Interviewer: The target is a DUF1330 domain-containing protein from Emcibacter: MYVFPTDKQIEEFTARDPDLPMLMVNLVRFRENAFYPDGSRFTPCSGQTAFEERYAGPASQIAEAMGARLVIGEAVRQIFVGPEDEKWHRFYLLYYPETRIFLDLLVMPEFLDLSVHRTAGSLDARMIICDGPDVPNGLIKDFRP

The starting antibody Fv, numbered sequentially along its heavy (HC) and light (LC) chains, is: VH: EVQLQESGPSLVKPSQTLSLTCSVTGDSVTSISRSWIRKFPGNKLEYMGYIGSDGSTYYHPSLKSRISITRDTSKNQYYLQLNSVTTEDTATYYCASSGFSVWGAGTTVTVSS VL: DIVLTQSPATLSVTPGDSVSLSCRASQSIRGMLHWYQQKSHESPRLLIKYASTLESGIPSRFSGSGSGTDFTLSINSVETEDFGMYFCQQSRSWPLTFGGGTKLEIK

This is the structural model for those sequences.
């Protein structure tokens, strides 16, 4: 179960040119019940409520004001290829016009204060960094079943 | 409802340390970042620094050599220390929560001989 | 440090007038600009966050606009309770900084 980057992953990330655009692939598996530290003022809720309502909603407002945007977010239906016990609830694709936007969010007190909700709601996560945009719009845009 | 209240001396002599307390009610002091802001005569505001929920501290670069922000979770309080004050540190000092939606009432501190 | 320059320093108006207050940043802060009101003997009060989002409980006669370096707070039909100081604040980059303020006063 992985919710936070390791020191090695952070170190590798800090070598990235902060002016490069960045595409972030997110997978999250919610806890059934959110797990908050003792003495917190937050009322009990599901992991999904903690992650999506208490964290992702307010966090997206901040990120959008910084110039980032949600490209797409979907519920995960099936892991077609992978370990049979692998489970994800949500997929999010986020675009940062500059990597420095993400770096600046990581030290912003208002954004950091939301992290307690992400931690409380997440059983498992992946955050996968891609350089973007690298695919012509026509190749992706016109998928219609 | 969340309330913040500053307390401490109203008069401090030059070269001394200014020490202020913010008492938090209606919330845990560790639930979000806790800030200190000051307003100088002439209505200029300065964001002094904050202590994060994890205890990490971030200070305005111009104050970094003289400022300390700490907390005591058992008392549900956080603190400002500003060393080696001068008359230019005369201001109204506010504690505030992150996002600045909740502010204390403010406490005026005069630095004078 | 990002410098925020507010203009005018003082704005004298009659109740019922509509006004605009300016805040200009020394470099792009994208949408990370917030507006506060401070009346005499009171703590600052958040009005607008992220350039244009009205804080809960703030009258709809207040609005904000702008992105990048140029931002505007607008008050449609000023009321007597609106007189006081107005500050902008950026949260794009550390350290967080405030503008010098605009005093809105009765003519």
């Amino acid at each position: 179960m992985y919710v936070f980057p390791t020191d090695k992953q952070i170190e590798e990330f800090t070598a990235r040119d902060p002016d490069l655009p960045m595409l972030m692939v997110n997978l999250v598996r919610f806890r059934e019940n959110a797990f908050y530290p003792d003495g917190s003022r937050f009322t009990p809720c599901s992991g999904q409520t903690a992650f999506e309502e208490r964290y992702a909603g307010p966090a997206s407002q901040i990120a959008e004001a910084m110039g980032a945007r949600l490209v797409i977010g979907e519920a995960v239906r099936q892991i077609f290829v992978g370990p049979e016990d692998e489970k994800w609830h949500r997929f999010y694709l986020l675009y940062y016009p500059e990597t420095r936007i993400f770096l600046d969010l990581l030290v912003m007190p208002e954004f950091l204060d939301l992290s307690v909700h992400r931690t409380a709601g997440s059983l498992d996560a992946r955050m996968i960094i891609c350089d973007g945009p690298d695919v012509p719009n026509g190749l992706i845009k016109d998928f219609r079943p | 409802e969340v309330q913040l209240q500053e307390s401490g001396p109203s008069l401090v002599k030059p070269s001394q340390t200014l020490s202020l307390t913010c008492s938090v009610t209606g919330d845990s002091v560790t639930s979000i970042s806790r800030s200190w802001i000051r307003k100088f005569p002439g209505n200029k505001l300065e964001y002094m620094g904050y202590i994060g929920s994890d205890g990490s501290t971030y200070y305005h670069p111009s104050l970094k050599s003289r400022i300390s922000i700490t907390r005591d979770t058992s008392k549900n309080q956080y603190y400002l220390q500003l060393n080696s004050v001068t008359t230019e540190d005369t201001a109204t000092y506010y504690c505030a929560s992150s996002g600045f939606s909740v502010w204390g009432a403010g406490t005026t501190v005069t630095v004078s001989s | 440090d990002i410098v925020l320059t507010q203009s005018p320093a003082t704005l004298s108006v009659t109740p019922g007038d509509s006004v605009s207050l300016s805040c200009r940043a020394s470099q792009s802060i994208r949408g990370m600009l917030h507006w506060y009101q401070q009346k005499s003997h009171e703590s600052p009060r958040l009005l607008i966050k992220y350039a244009s989002t009205l804080e809960s409980g703030i009258p709809s006669r207040f609005s904000g606009s702008g992105s990048g370096t140029d931002f505007t707070l607008s008050i449609n039909s000023v009321e007597t309770e609106d007189f006081g100081m107005y500050f902008c604040q950026q949260s794009r980059s550390w350290p967080l900084t405030f503008g010098g303020g605009t005093k809105l006063e009765i003519k």

Designer: All structures and binding changes here are computational predictions, not measurements.

Interviewer: The first trial is LC Gly31→Asp, where glycine makes a backbone hydrogen bond with target Ala65. What happens?

Designer: Predicted affinity is lower, so the starting design remains our reference. The new pose is uncertain, but a carboxylate may be costly to bury beside target Ala65.

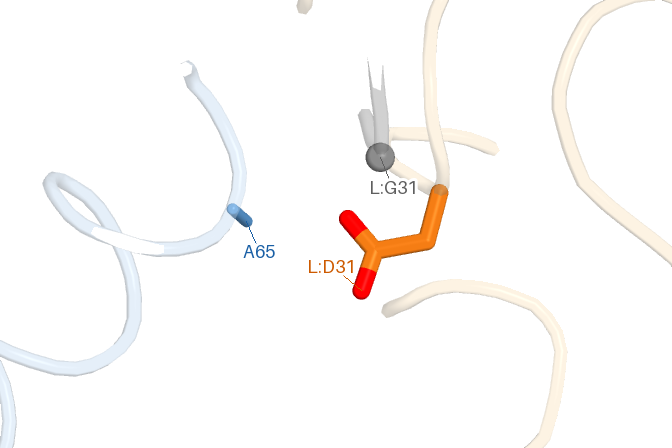
LC Gly31→Asp beside target Ala65, with the old side chain gray, the new one orange and target residues blue. Throughout, dashed lines are the polar contacts of just the one model drawn; a bond that most other predictions lack is treated as absent in the text.

Interviewer: LC Met32 rests against target Ala65, Met66 and Met108. What about LC Met32→Trp?

Designer: It is predicted to be severely damaging. No reliable pose emerges; the rigid indole may not fit this hydrophobic patch.

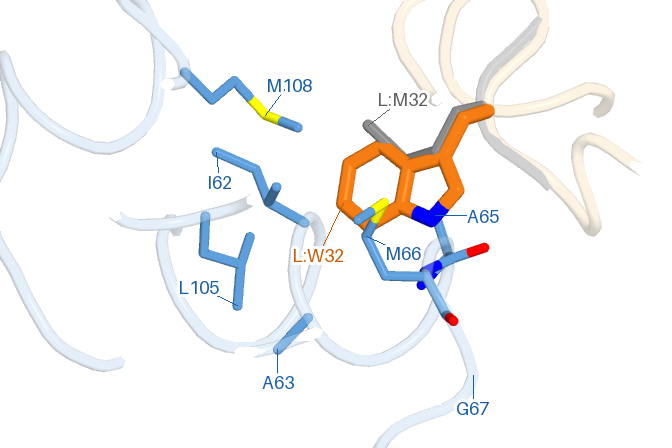
LC Met32→Trp, overlaid on the earlier pose, near target Ala65, Met66 and Met108.

Interviewer: And LC Met32→Leu, against the same patch?

Designer: That is expected to reduce affinity. Its placement is unresolved, but hydrophobicity alone seems insufficient: methionine's flexible, unbranched shape probably matters.

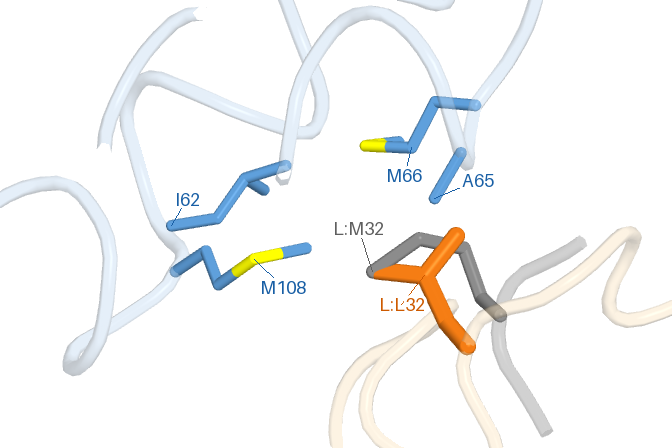
LC Met32→Leu near target Ile62, Ala65, Met66 and Met108.

Interviewer: Next come HC Ser28→Met, HC Ser31→Gln, HC Ser98→Arg and LC Tyr50→Asp. The serines respectively graze target Gly39, graze target Arg41 and hydrogen-bond to target Asp113. The tyrosine covers target Gln61, Ile62 and Ala65.

Designer: Predicted affinity is much lower, with no dependable pose. Losing the ring's packing or the serine's hydrogen bond could contribute, but no substitution is isolated.

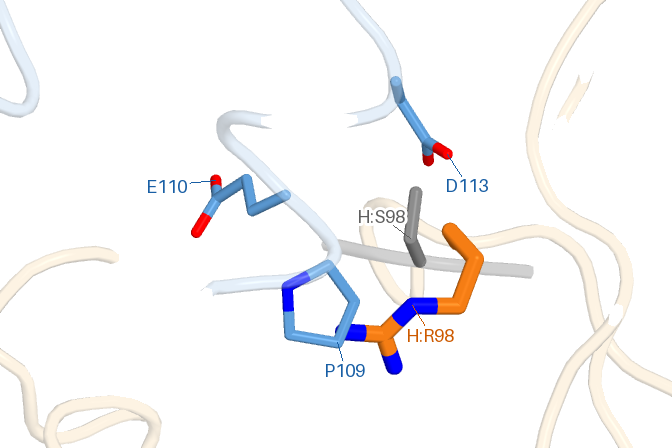
HC Ser98→Arg near target Pro109, Glu110 and Asp113.

Interviewer: What about LC Tyr50→Phe alone, over those same three target residues?

Designer: It is predicted to destabilize the complex. The hydroxyl apparently matters, though the uncertain geometry cannot show why.

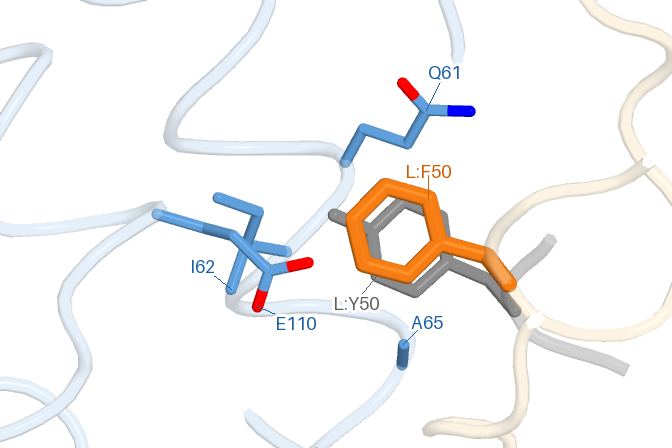
LC Tyr50→Phe near target Gln61, Ile62, Ala65 and Glu110.

Interviewer: LC Ser91 only brushes target Met108. How does LC Ser91→Phe fare?

Designer: Predicted affinity is lower. The new contacts are unclear; there may be too little room for a ring.

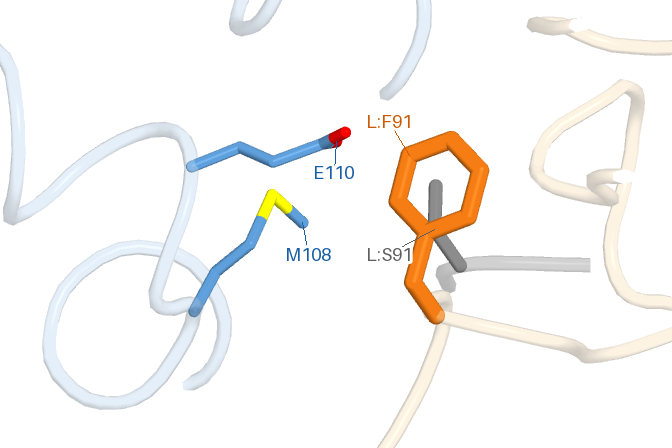
LC Ser91→Phe near target Met108 and Glu110.

Interviewer: Now HC Ser101→Asp with LC Arg30→Tyr. The serine has no lasting contact. The arginine lies against target Met66, hydrogen-bonds to its backbone and forms a salt bridge with target Glu98.

Designer: The pair is expected to enhance affinity and becomes the reference. LC Tyr30 lies against target Met66 and Gly67, while HC Asp101 still makes no steady contact. Ring packing may outweigh the lost polar bonds, though either substitution could be responsible.

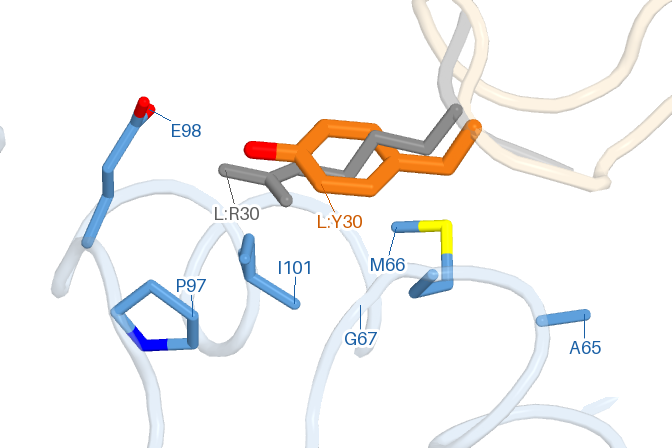
LC Arg30→Tyr near target Met66, Gly67 and Glu98.

Interviewer: HC Asp27 leans on target Arg41 and forms a salt bridge with it. What does HC Asp27→Tyr do?

Designer: It is predicted to be advantageous and is carried forward. The tyrosine only skims target Thr43, but the pose shifts. HC Ile32 moves from target Asp113 to target Phe42, and HC Ser53 gains hydrogen bonds to target Asp113, while HC Ser33 and HC Tyr50 each lose a hydrogen bond involving backbone. Giving up the salt bridge may allow a better overall fit.

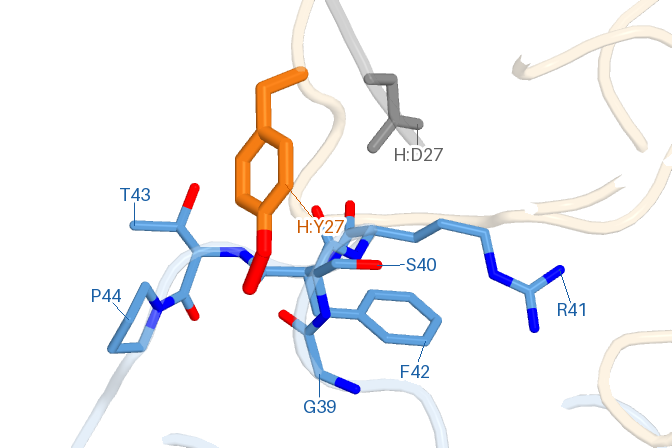
HC Asp27→Tyr near target Arg41 and Thr43, with the old binder overlaid on the new pose.

Interviewer: Consider HC Ser31→Asp with HC Tyr50→Asp. The serine grazes target Phe42 and Asp113; the tyrosine contacts target Pro109 and Asp113, hydrogen-bonding to the latter.

Designer: Together they are expected to reduce affinity. In a shifted pose, HC Asp31 bonds to the backbone of target Arg41 and meets target Phe42, which HC Ile32 leaves. HC Asp50 scarcely reaches target Pro109, and HC Tyr58 loses it. The lost packing may outweigh the gains.

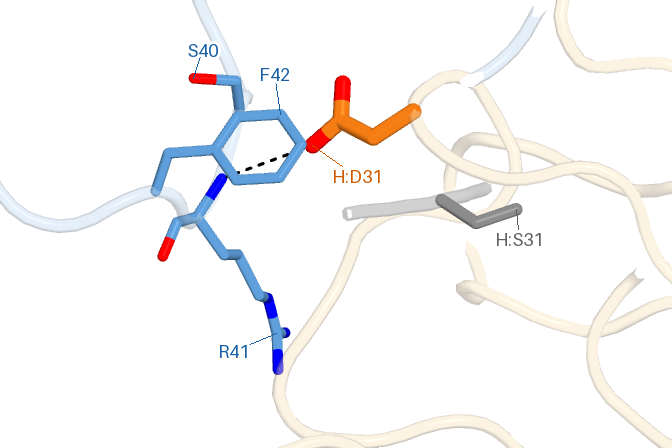
HC Ser31→Asp near target Arg41 and Phe42, with the old binder overlaid on the new pose.

Interviewer: HC Ser33 hydrogen-bonds to target Asp113. What about HC Ser33→Asp?

Designer: It is predicted to be damaging. The two carboxylates sit close and probably repel, and HC Ser53 loses a hydrogen bond to the same target residue.

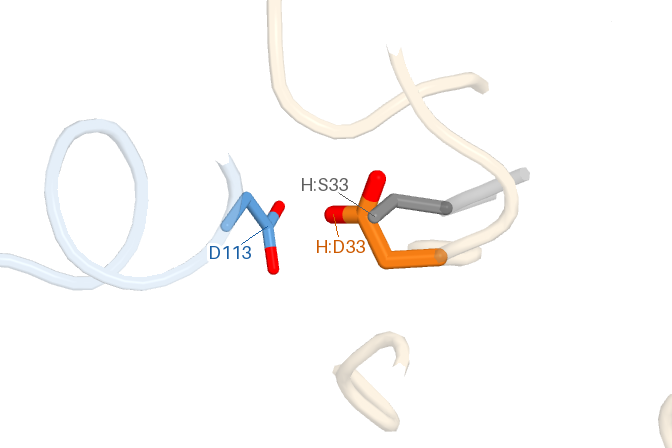
HC Ser33→Asp beside target Asp113.

Interviewer: And HC Tyr27→Ile, where the ring just skims target Thr43?

Designer: Predicted affinity is far lower. The isoleucine finds no lasting contact and the pose moves: HC Ser28 meets target Arg41, HC Ile32 leaves target Phe42, and LC Ser91 loses a hydrogen bond to target Glu110. The tyrosine may act through the antibody's orientation.

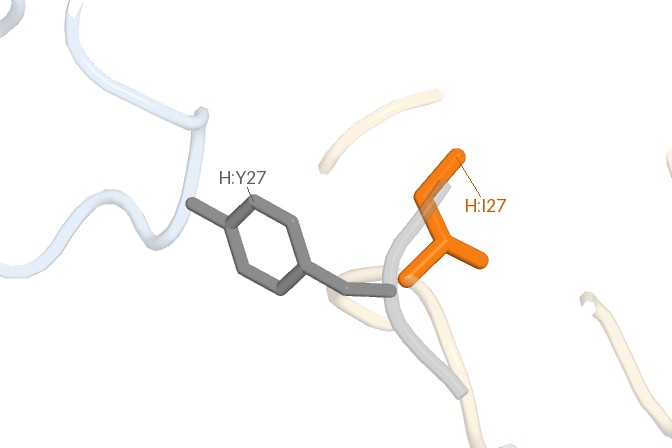
HC Tyr27→Ile, with the old binder overlaid on the new pose and no target residue close enough to draw.

Interviewer: Next, HC Ile32→Tyr with LC Arg92→Asp. The isoleucine sits against target Phe42; the arginine contacts target Met66 and forms a salt bridge with target Asp104.

Designer: This is predicted to destabilize the complex greatly. The pose is unresolved. Replacing a salt bridge with like charges is a plausible cause, although the larger ring could also crowd the interface.

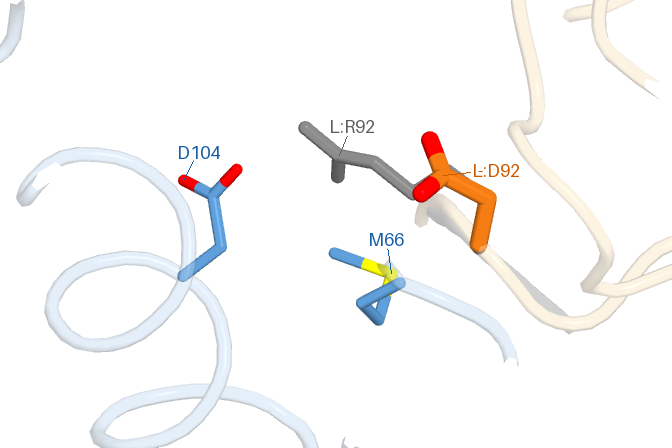
LC Arg92→Asp, overlaid on the earlier pose, near target Met66 and Asp104.

Interviewer: What about HC Ser33→Ala, HC Tyr50→Leu, HC Phe100→Leu and LC Gly31→Lys together? The serine and tyrosine hydrogen-bond to target Asp113, and the tyrosine also covers target Pro109. The phenylalanine has no steady contact; the glycine's backbone bonds to target Ala65.

Designer: Predicted affinity is higher, and all four enter the reference. HC Ala33 only brushes target Asp113, HC Leu50 retains target Pro109, and HC Leu100 remains without a partner. LC Lys31 keeps the backbone bond and adds packing against target Ala65.

Elsewhere, HC Ser31 hydrogen-bonds to target Asp113, LC Tyr30 to target Glu98, and LC Trp94 meets target Pro109, while LC Tyr50 and LC Ser91 lose interactions with target Glu110. The gains presumably outweigh the losses, but no single substitution can be credited.

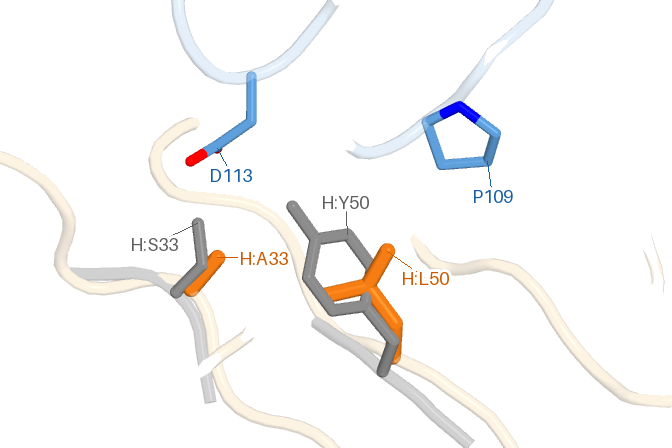
HC Tyr50→Leu and HC Ser33→Ala near target Pro109 and Asp113.

Interviewer: Now HC Ile32→Tyr, LC Tyr30→Leu, LC Ser91→Val and LC Trp94→Phe. In order, the old residues contact target Phe42; target Met66 and Glu98; target Met108 and Glu110, faintly; and target Pro109.

Designer: The set is expected to reduce affinity sharply. No trustworthy pose emerges, but leucine cannot keep tyrosine's hydrogen bond to target Glu98. HC Ile32→Tyr appears in a second large loss, making it suspect without isolating it.

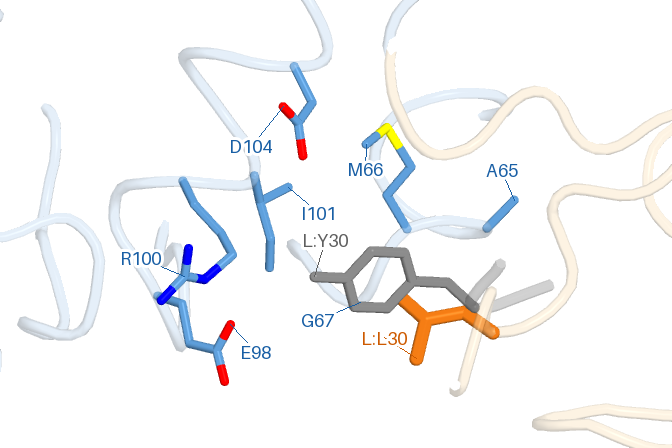
LC Tyr30→Leu near target Met66, Gly67 and Glu98.

Interviewer: How about HC Asp101→Ser with LC Trp94→Leu? The aspartate has no steady contact, and the tryptophan rests on target Pro109.

Designer: Predicted affinity is lower. The leucine still meets target Pro109, but HC Tyr58 no longer does. At target Asp113, HC Ser98 gains a hydrogen bond and HC Ser53 loses one. Thinner packing or an indirect loop effect could be responsible.

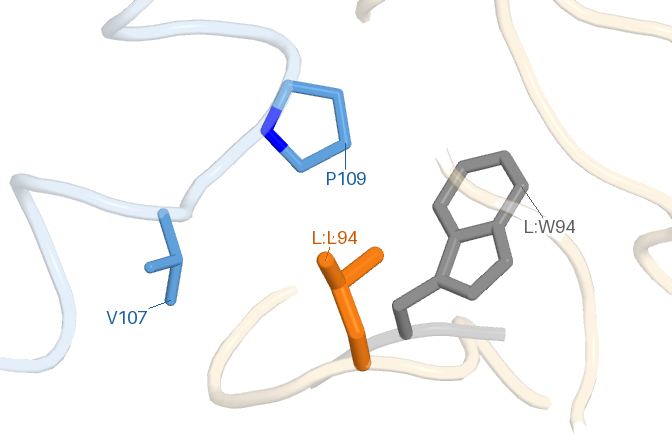
LC Trp94→Leu near target Val107 and Pro109.

Interviewer: Next are HC Tyr27→Phe and LC Arg92→Glu. The tyrosine now grazes target Arg41, while the arginine still contacts target Met66 and pairs with target Asp104.

Designer: They are predicted to be highly damaging, and the pose is uncertain. An acid facing target Asp104 again suggests repulsion, though the missing hydroxyl may contribute.

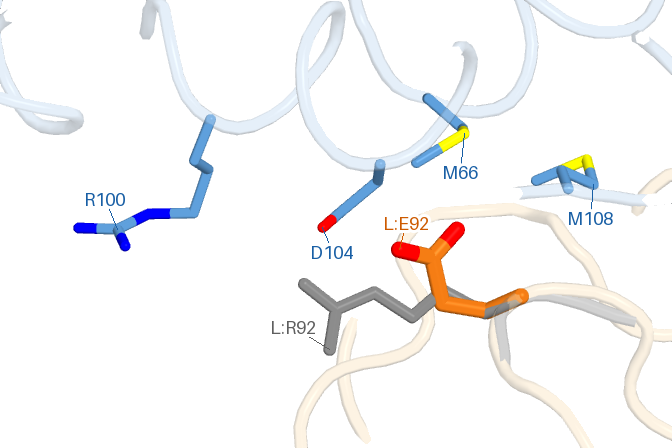
LC Arg92→Glu, overlaid on the earlier pose, near target Met66 and Asp104.

Interviewer: And HC Tyr27→Asp, from that same light contact with target Arg41?

Designer: It is predicted to destabilize the complex strongly, so the reference stands. The salt bridge returns, with a hydrogen bond to the backbone of target Arg41, and the pose shifts. HC Ile32 and HC Ala33 engage target Asp113, but HC Ser31 and HC Ser53 lose hydrogen bonds to it, and HC Thr30 loses one to target His117. An attractive local pairing seems to cost the wider network.

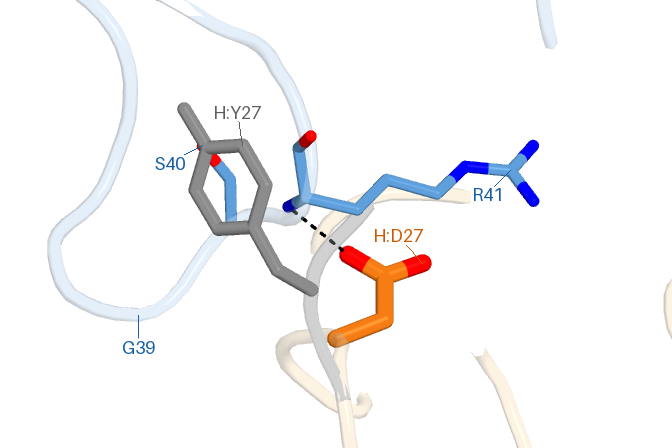
HC Tyr27→Asp near target Gly39, Ser40 and Arg41, with the old binder overlaid on the new pose.

Interviewer: Which design is best overall?

Designer: The reference from the thirteenth trial, with a confidently modelled interface and far higher predicted affinity than the start. Its HC carries Asp27→Tyr, Ser33→Ala, Tyr50→Leu, Phe100→Leu and Ser101→Asp; its LC carries Arg30→Tyr and Gly31→Lys.

Its sequence is: VH: EVQLQESGPSLVKPSQTLSLTCSVTGYSVTSIARSWIRKFPGNKLEYMGLIGSDGSTYYHPSLKSRISITRDTSKNQYYLQLNSVTTEDTATYYCASSGLDVWGAGTTVTVSS VL: DIVLTQSPATLSVTPGDSVSLSCRASQSIYKMLHWYQQKSHESPRLLIKYASTLESGIPSRFSGSGSGTDFTLSINSVETEDFGMYFCQQSRSWPLTFGGGTKLEIK

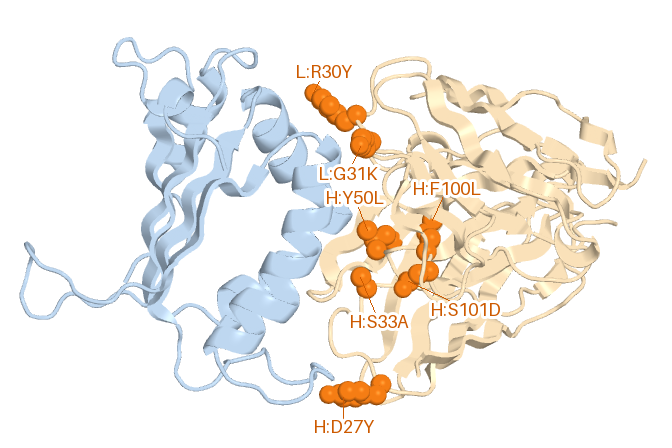
The whole final complex, with the target pale blue, the binder pale orange and side chains that differ from the start as orange spheres.

Interviewer: What does this target want from a binder?

Designer: The predictions favor closely fitted packing around target Ile62, Ala65 and Met66, from flexible LC Met32, the rings of LC Tyr30 and LC Tyr50, and the long side chain of LC Lys31. They favor positive LC Arg92 opposite target Asp104, hydrophobic HC Ile32 against target Phe42, and HC Leu50, HC Tyr58 and LC Trp94 packed around target Pro109. Target Asp113 suits small, neutral hydrogen-bond donors such as HC Ser31 and HC Ser53, in an orientation that HC Tyr27 appears to support.

They disfavor acids facing target Ala65, Asp104 or Asp113, a bulky ring at LC position 91, and tryptophan or leucine at LC position 32. At HC position 27 they disfavor both isoleucine and aspartate, even though aspartate offers a salt bridge. Preferences drawn from combined substitutions remain the least certain.